Target, a UDP-glucose 6-dehydrogenase-like protein from Eumetazoa: MGPIKDICCLGAGYVGGPSCSVIALKCPDIQVTVADLSQQKIDAWNCDSLPIFEPGLAEVVKECRGRNLWFTTDINSAIKKADLIFICVNTPTKTFGLGKVS

Starting design, a 73-residue minibinder: GKKELIGVLKLENKKSKIEIPIYIEFDEGPLPDGRVPAELYFKDANGNDMVIIVIMTEEAAEELKKNRSRLFQ

The site centres on a target strand running from Leu84 to Ile87, which pairs with the binder's fourth strand. Nearby, the binder's helix rests on target Pro3 and Ile4, and its tail reaches target Ile7, Lys26, Cys27 and Asp29. All structures and binding effects described here come from calculation, not experiment.

## Variant 1: positions 63 and 72

Together, Glu63→Ile and Phe72→Thr are predicted to weaken binding sharply. In the starting design, binder Glu63 lies against target Pro3 and Ile4, while binder Phe72 meets target Phe86. The variant cannot be placed reliably on the target, so its contacts are unknown. Trading an aromatic ring for a small polar group could cost hydrophobic packing, but either substitution may be responsible. The starting design remains the current lead.

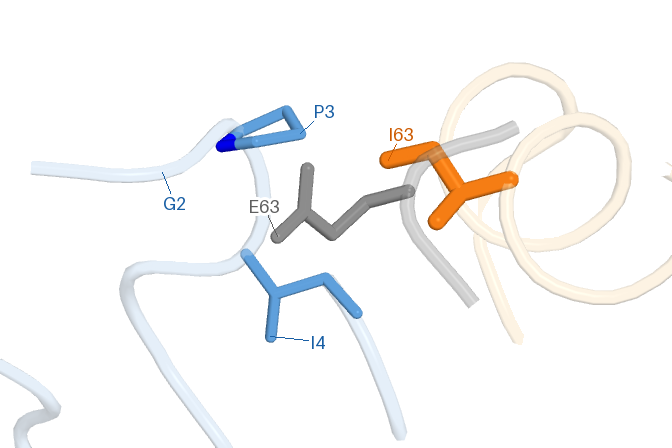
Glu63→Ile beside target Gly2, Pro3 and Ile4, with the old side chain gray, the new one orange and target residues blue. Here and below, any dashes link polar atoms that lie close in one sampled model; only those that persist from model to model count as bonds in the text.

## Variant 2: positions 60 and 71

With Ala60→Val and Leu71→Phe, computed binding goes down. Binder Val60 adds target Pro3 to alanine's contact with Ile4, but binder Phe71 loses leucine's hold on target Ile7. The pose shifts, separating binder Glu63 from target Ile4 and binder Phe72 from target Phe86. Both side chains grow, and one or both may be too bulky. Neither is kept.

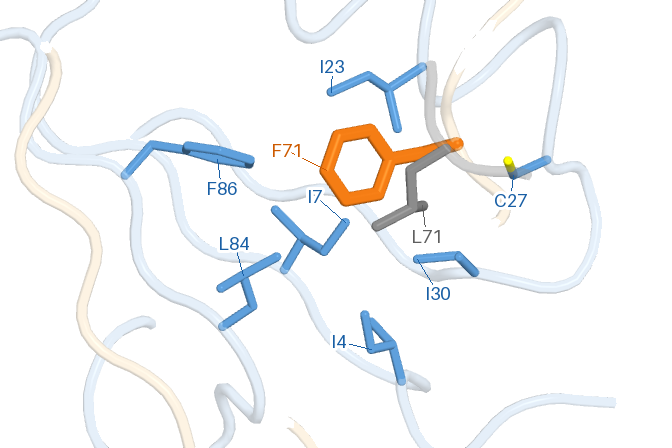
Leu71→Phe among target Ile4, Ile7, Ile23, Cys27, Ile30, Leu84 and Phe86.

## Variant 3: positions 53 and 71

Ile53→Pro with Leu71→Ile is expected to give a stronger binder. Binder Pro53 preserves both the packing and the backbone hydrogen bond with target Ile87; proline has no amide hydrogen, but its carbonyl can still accept a bond. Binder Ile71 keeps target Ile7 and adds Ile23 and Cys27, while binder Arg70 gains a hydrogen bond to the target's Ile4 backbone.

Isoleucine's branching may suit this hydrophobic patch better than leucine's, although proline could also help by stiffening the backbone. Both substitutions pass into the current lead.

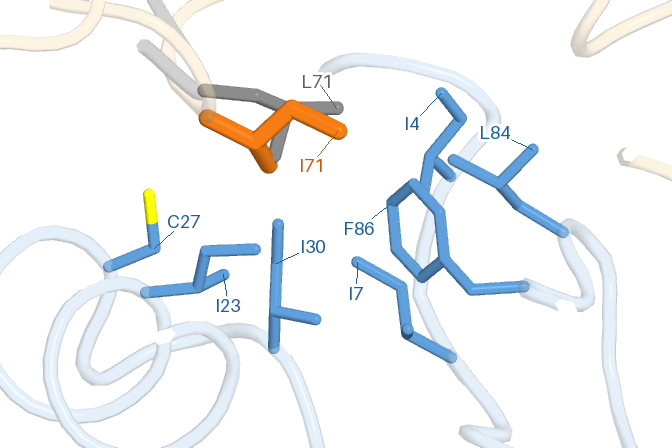
Leu71→Ile with target Ile7, Ile23, Cys27 and their neighbours.

## Variant 4: positions 35 and 59

Computed binding falls steeply with Arg35→Pro and Glu59→Leu. Binder Arg35 hydrogen-bonds to the backbone of target Ile79, Lys80 and Ala82, which proline's side chain cannot do. Binder Leu59 also loses glutamate's contact with target Pro3, and the shifted pose breaks the hydrogen bonds from binder Glu63 and Arg70 to target Ile4. Losing the arginine anchor is a plausible cause, though it is not tested alone. The current lead stands.

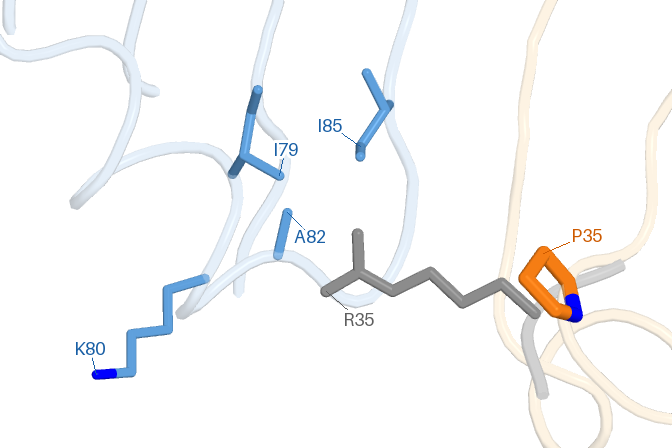
Arg35→Pro near target Ile79, Lys80, Ala82 and Ile85.

## Variant 5: position 45

Ala45→Gln leaves predicted binding essentially unchanged. Neither side chain at this binder loop position makes lasting contact with the target, so glutamine probably just faces solvent. Alanine stays.

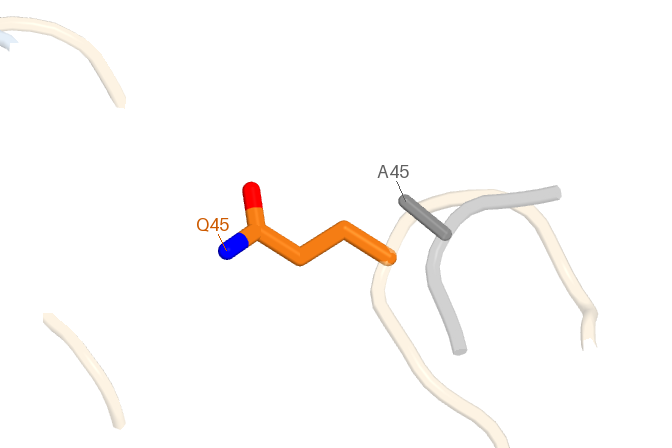
Ala45→Gln, with no target residue close enough to draw.

## Variant 6: position 11

Leu11→Gln is predicted to weaken binding. Binder Leu11 sits on Val22 in a target helix, whereas glutamine only grazes Val22 and Lys26. The pose moves, and binder Ala60 and Glu63 lose target Asp83 and Ile4, respectively. A polar amide is probably a poor partner for valine's hydrocarbon surface, and leucine is retained.

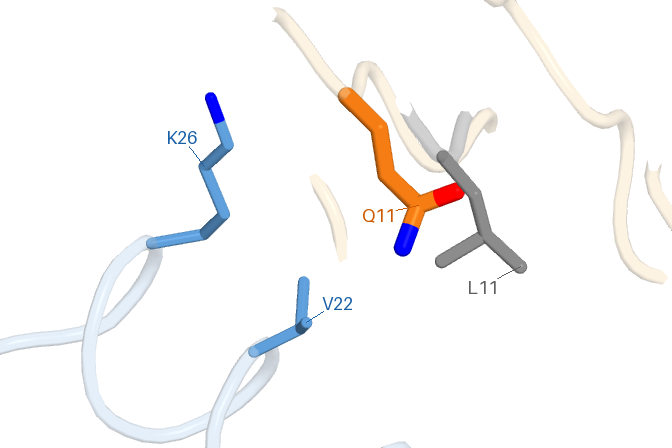
Leu11→Gln beside target Val22 and Lys26.

## Variant 7: positions 63 and 71

The variant carrying Glu63→Val and Ile71→Met is expected to be a much weaker binder. Binder Val63 still touches target Pro3 but loses glutamate's packing and hydrogen bond with Ile4. Binder Met71 keeps target Ile7 while exchanging Ile23 and Cys27 for Leu84. Next door, binder Arg70 loses target Ile4, Ile30 and its salt bridge to Asp29.

Flexible methionine may seat the tail differently, and valine cannot replace a side-chain hydrogen bond. Their effects cannot be separated, and both are dropped.

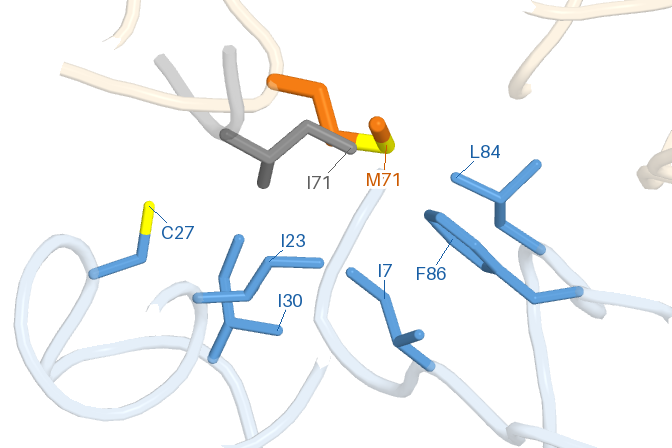
Ile71→Met amid target Ile7, Ile23, Cys27, Ile30, Leu84 and Phe86.

## Variant 8: positions 9 and 16

Leu9→Phe and Ser16→Leu are together predicted to strengthen binding. Neither original residue holds the target consistently. Binder Phe9 now lies against target Val22, Ile23 and Lys26, while binder Leu16 brushes target Pro55, Gly56, Val60 and Lys100. Binder Leu11 gains target Leu25, and binder Lys15 forms a salt bridge with target Glu59, although binder Ala60 and Leu64 each lose a contact.

The ring seems to reach helix surface that leucine misses, but Leu16 may share the credit. This pair joins the current lead.

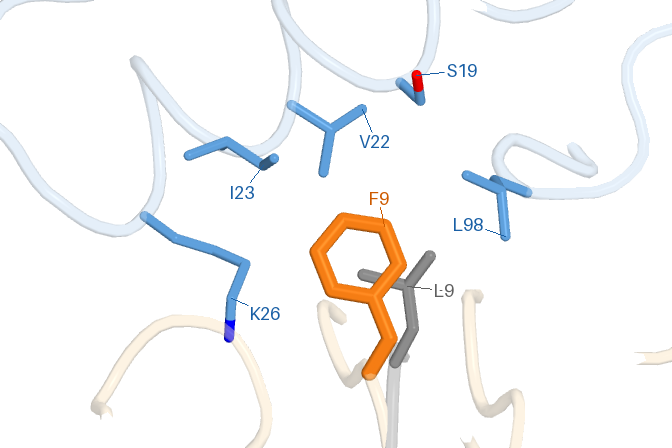
Leu9→Phe with target Ser19, Val22, Ile23, Lys26 and Leu98.

## Variant 9: positions 63 and 69

Combining Glu63→Gln with Ser69→Glu sends computed binding far down. Binder Gln63 keeps target Pro3 but loses Ile4, and binder Glu69 gives up serine's faint touch on that same residue. As the pose shifts, binder Phe9 and Leu11 lose target Ile23 and Leu25, respectively. One negative charge disappears and another appears, which may unsettle this corner, but the local contacts do not fully explain so large an effect. Neither substitution goes forward.

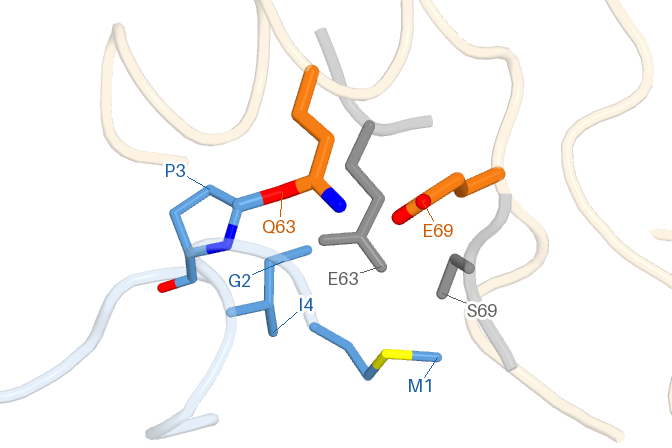
Glu63→Gln and Ser69→Glu near target Met1, Gly2, Pro3 and Ile4.

## Variant 10: position 13

Asn13→Phe makes computed binding go up. Binder Asn13 only skims target Leu25, whereas phenylalanine nestles against target Leu25, Glu59, Val60 and Glu63. The ring probably covers both the hydrophobic residues and the carbon stems of the glutamates.

Binder Lys15 trades its salt bridge for a backbone hydrogen bond with target Ser102, binder Leu16 settles on target Gly99, and binder Asp44 bonds to the target's Gly97 backbone. Because it comes alone, this substitution can take the credit, and the variant becomes the current lead.

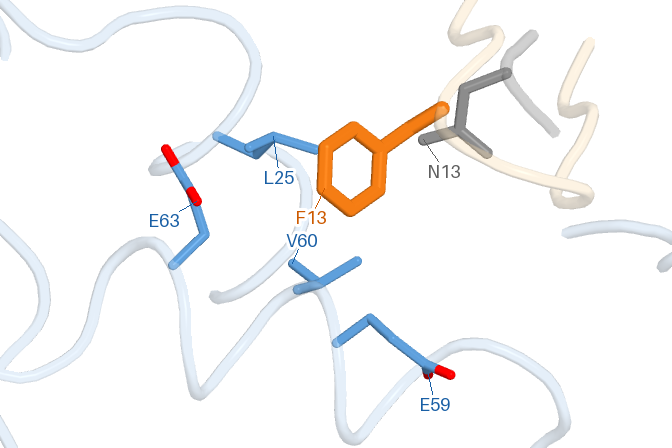
Asn13→Phe beside target Leu25, Glu59, Val60 and Glu63.

## Variant 11: position 11

On this lead, Leu11→Gln is predicted to weaken binding greatly. Binder Leu11 spans target Val22 and Leu25, but glutamine holds only Val22. Binder Phe13 also loses target Leu25 and Glu59, and the bond from binder Lys15 to target Ser102 disappears. Leucine seems now to support a hydrophobic cluster, which could explain a heavier penalty than in variant 6. It stays in place.

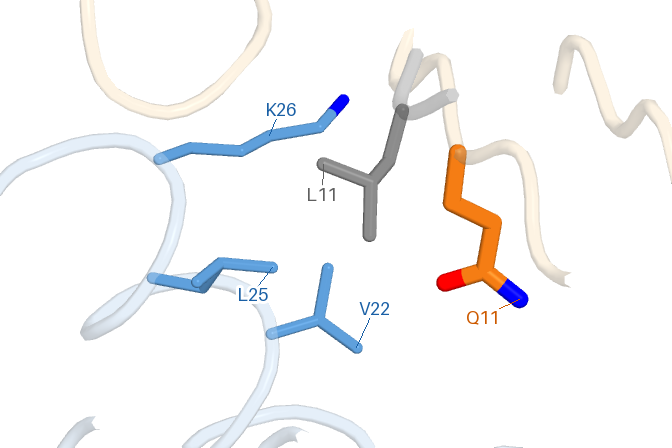
Leu11→Gln next to target Val22, Leu25 and Lys26.

## Variant 12: position 46

Computed binding holds about level with Asn46→Lys. Binder Asn46 hydrogen-bonds to the target's Thr95 backbone, while lysine instead lies along Thr95 and Gly97. Packing by its long chain may offset the lost bond. The current lead keeps asparagine.

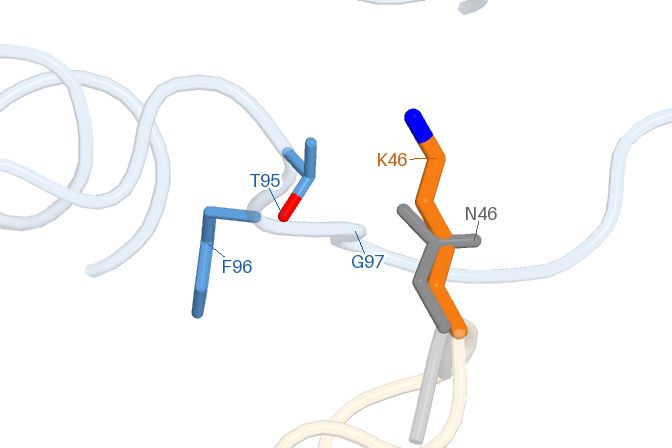
Asn46→Lys by target Thr95, Phe96 and Gly97.

## Variant 13: positions 11 and 46

Pairing Leu11→Gln with Asn46→Lys is expected to yield a far weaker binder. Binder Gln11 loses target Leu25 and scarcely reaches Val22, and binder Lys46 replaces the bond to target Thr95 with a glancing contact on Lys94. Binder Phe13, Lys15 and Leu16 lose contacts too. Since the single substitutions were tried on this same lead, glutamine is the likely cause, and lysine does not compensate. The pair is discarded.

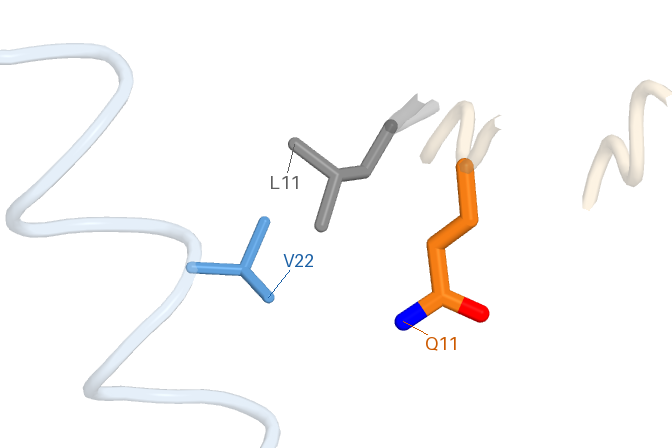
Leu11→Gln near target Val22, with the old binder laid onto the new pose.

## Variant 14: positions 9 and 46

With Phe9→Val and Asn46→Gln, computed binding drops substantially. Binder Phe9 touches target Val22, Ile23, Lys26 and Leu98, while valine just grazes Lys26. Binder Gln46 loses the bond to target Thr95, and binder Leu11, Lys15 and Asp44 also shed contacts. Position 46 tolerates lysine, so the missing ring is the likelier cause, though glutamine is untested alone. The current lead is unchanged.

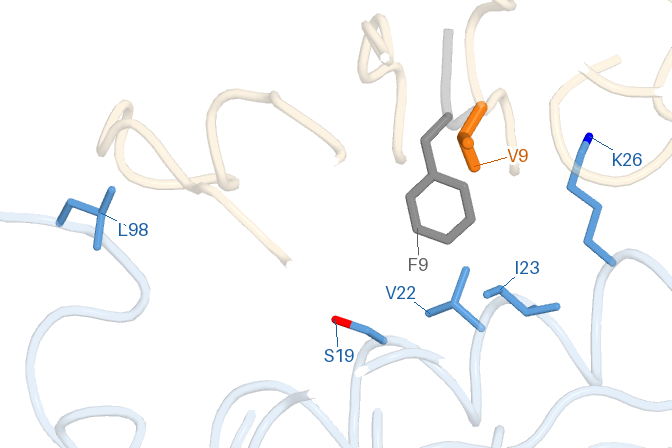
Phe9→Val facing target Ser19, Val22, Ile23, Lys26 and Leu98.

## Variant 15: positions 18 and 45

Ile18→Met plus Ala45→His is predicted to weaken binding. Binder Met18 keeps target Val22 but loses Leu98. Binder Ala45, free of the target in variant 5, now forms a backbone hydrogen bond with target Gly97 and touches Leu98 and Gly99; histidine manages only a light contact with target Glu54. Binder residues 15 to 17 also lose contacts with this target loop. Histidine may crowd the loop, or methionine may support it less well. Neither is adopted.

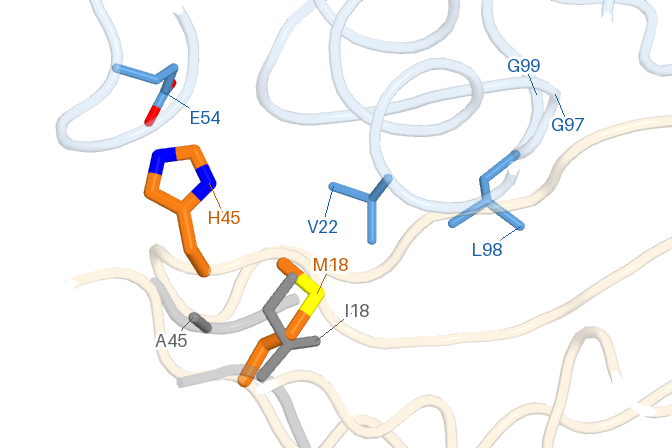
Ala45→His and Ile18→Met with target Val22, Glu54, Gly97, Leu98 and Gly99.

## Variant 16: position 9

Phe9→Tyr is expected to make a much weaker binder. Binder Tyr9 keeps target Ile23 and gains Phe96, but loses Val22, Lys26 and Leu98. Binder Lys15, Leu16 and Lys17 lose target Ser102, Gly99 and Lys100, respectively. The only addition is a hydroxyl, which probably lacks room or a hydrogen-bond partner in this largely hydrophobic spot. Phenylalanine is kept.

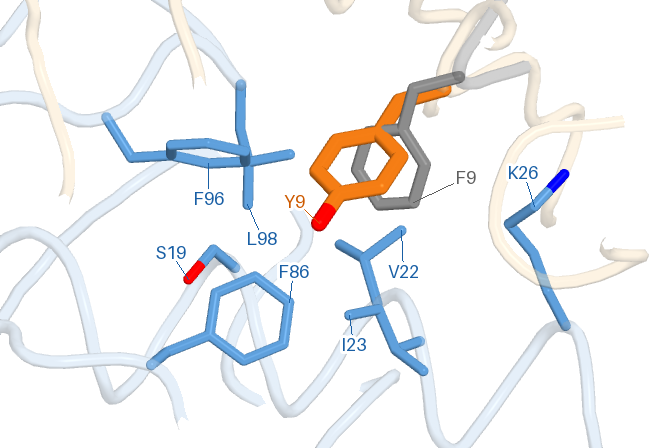
Phe9→Tyr among target Val22, Ile23, Lys26, Phe86, Phe96 and Leu98.

## What the predictions favor

The best design overall is variant 10: GKKELIGVFKLEFKKLKIEIPIYIEFDEGPLPDGRVPAELYFKDANGNDMVIPVIMTEEAAEELKKNRSRIFQ

It carries Leu9→Phe, Asn13→Phe, Ser16→Leu, Ile53→Pro and Leu71→Ile. It is predicted to bind far more strongly than the starting design, with a confidently modelled interface.

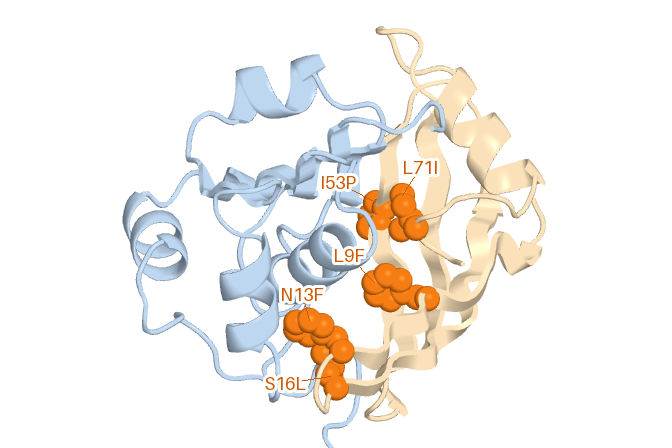
The final complex, with the target pale blue, the binder pale orange and side chains that differ from the start as orange spheres.

The predictions favor a hydrophobic cluster of binder Phe9, Leu11 and Phe13 on the target helix bearing Val22, Ile23 and Leu25. Single substitutions support all three: phenylalanine over tyrosine at 9, leucine over glutamine at 11, and phenylalanine over asparagine at 13. Adding polarity at 9 or 11 is the clearest thing to avoid.

Backbone hydrogen bonds join binder Pro53, Ile55 and Thr57 to target Ile87, Ile85 and Asp83, and binder Lys15, Lys17 and Ala45 to the target's terminal loop. Binder position 46 accepts asparagine or lysine.

Evidence from paired substitutions is less certain, but favors isoleucine at binder positions 18 and 71, a small residue at 45, and retaining binder Arg35, Glu63 and Phe72. In these models, added hydrophobic bulk helps where it reaches uncovered target surface, and is best avoided where it displaces a polar anchor or a side chain that already fits.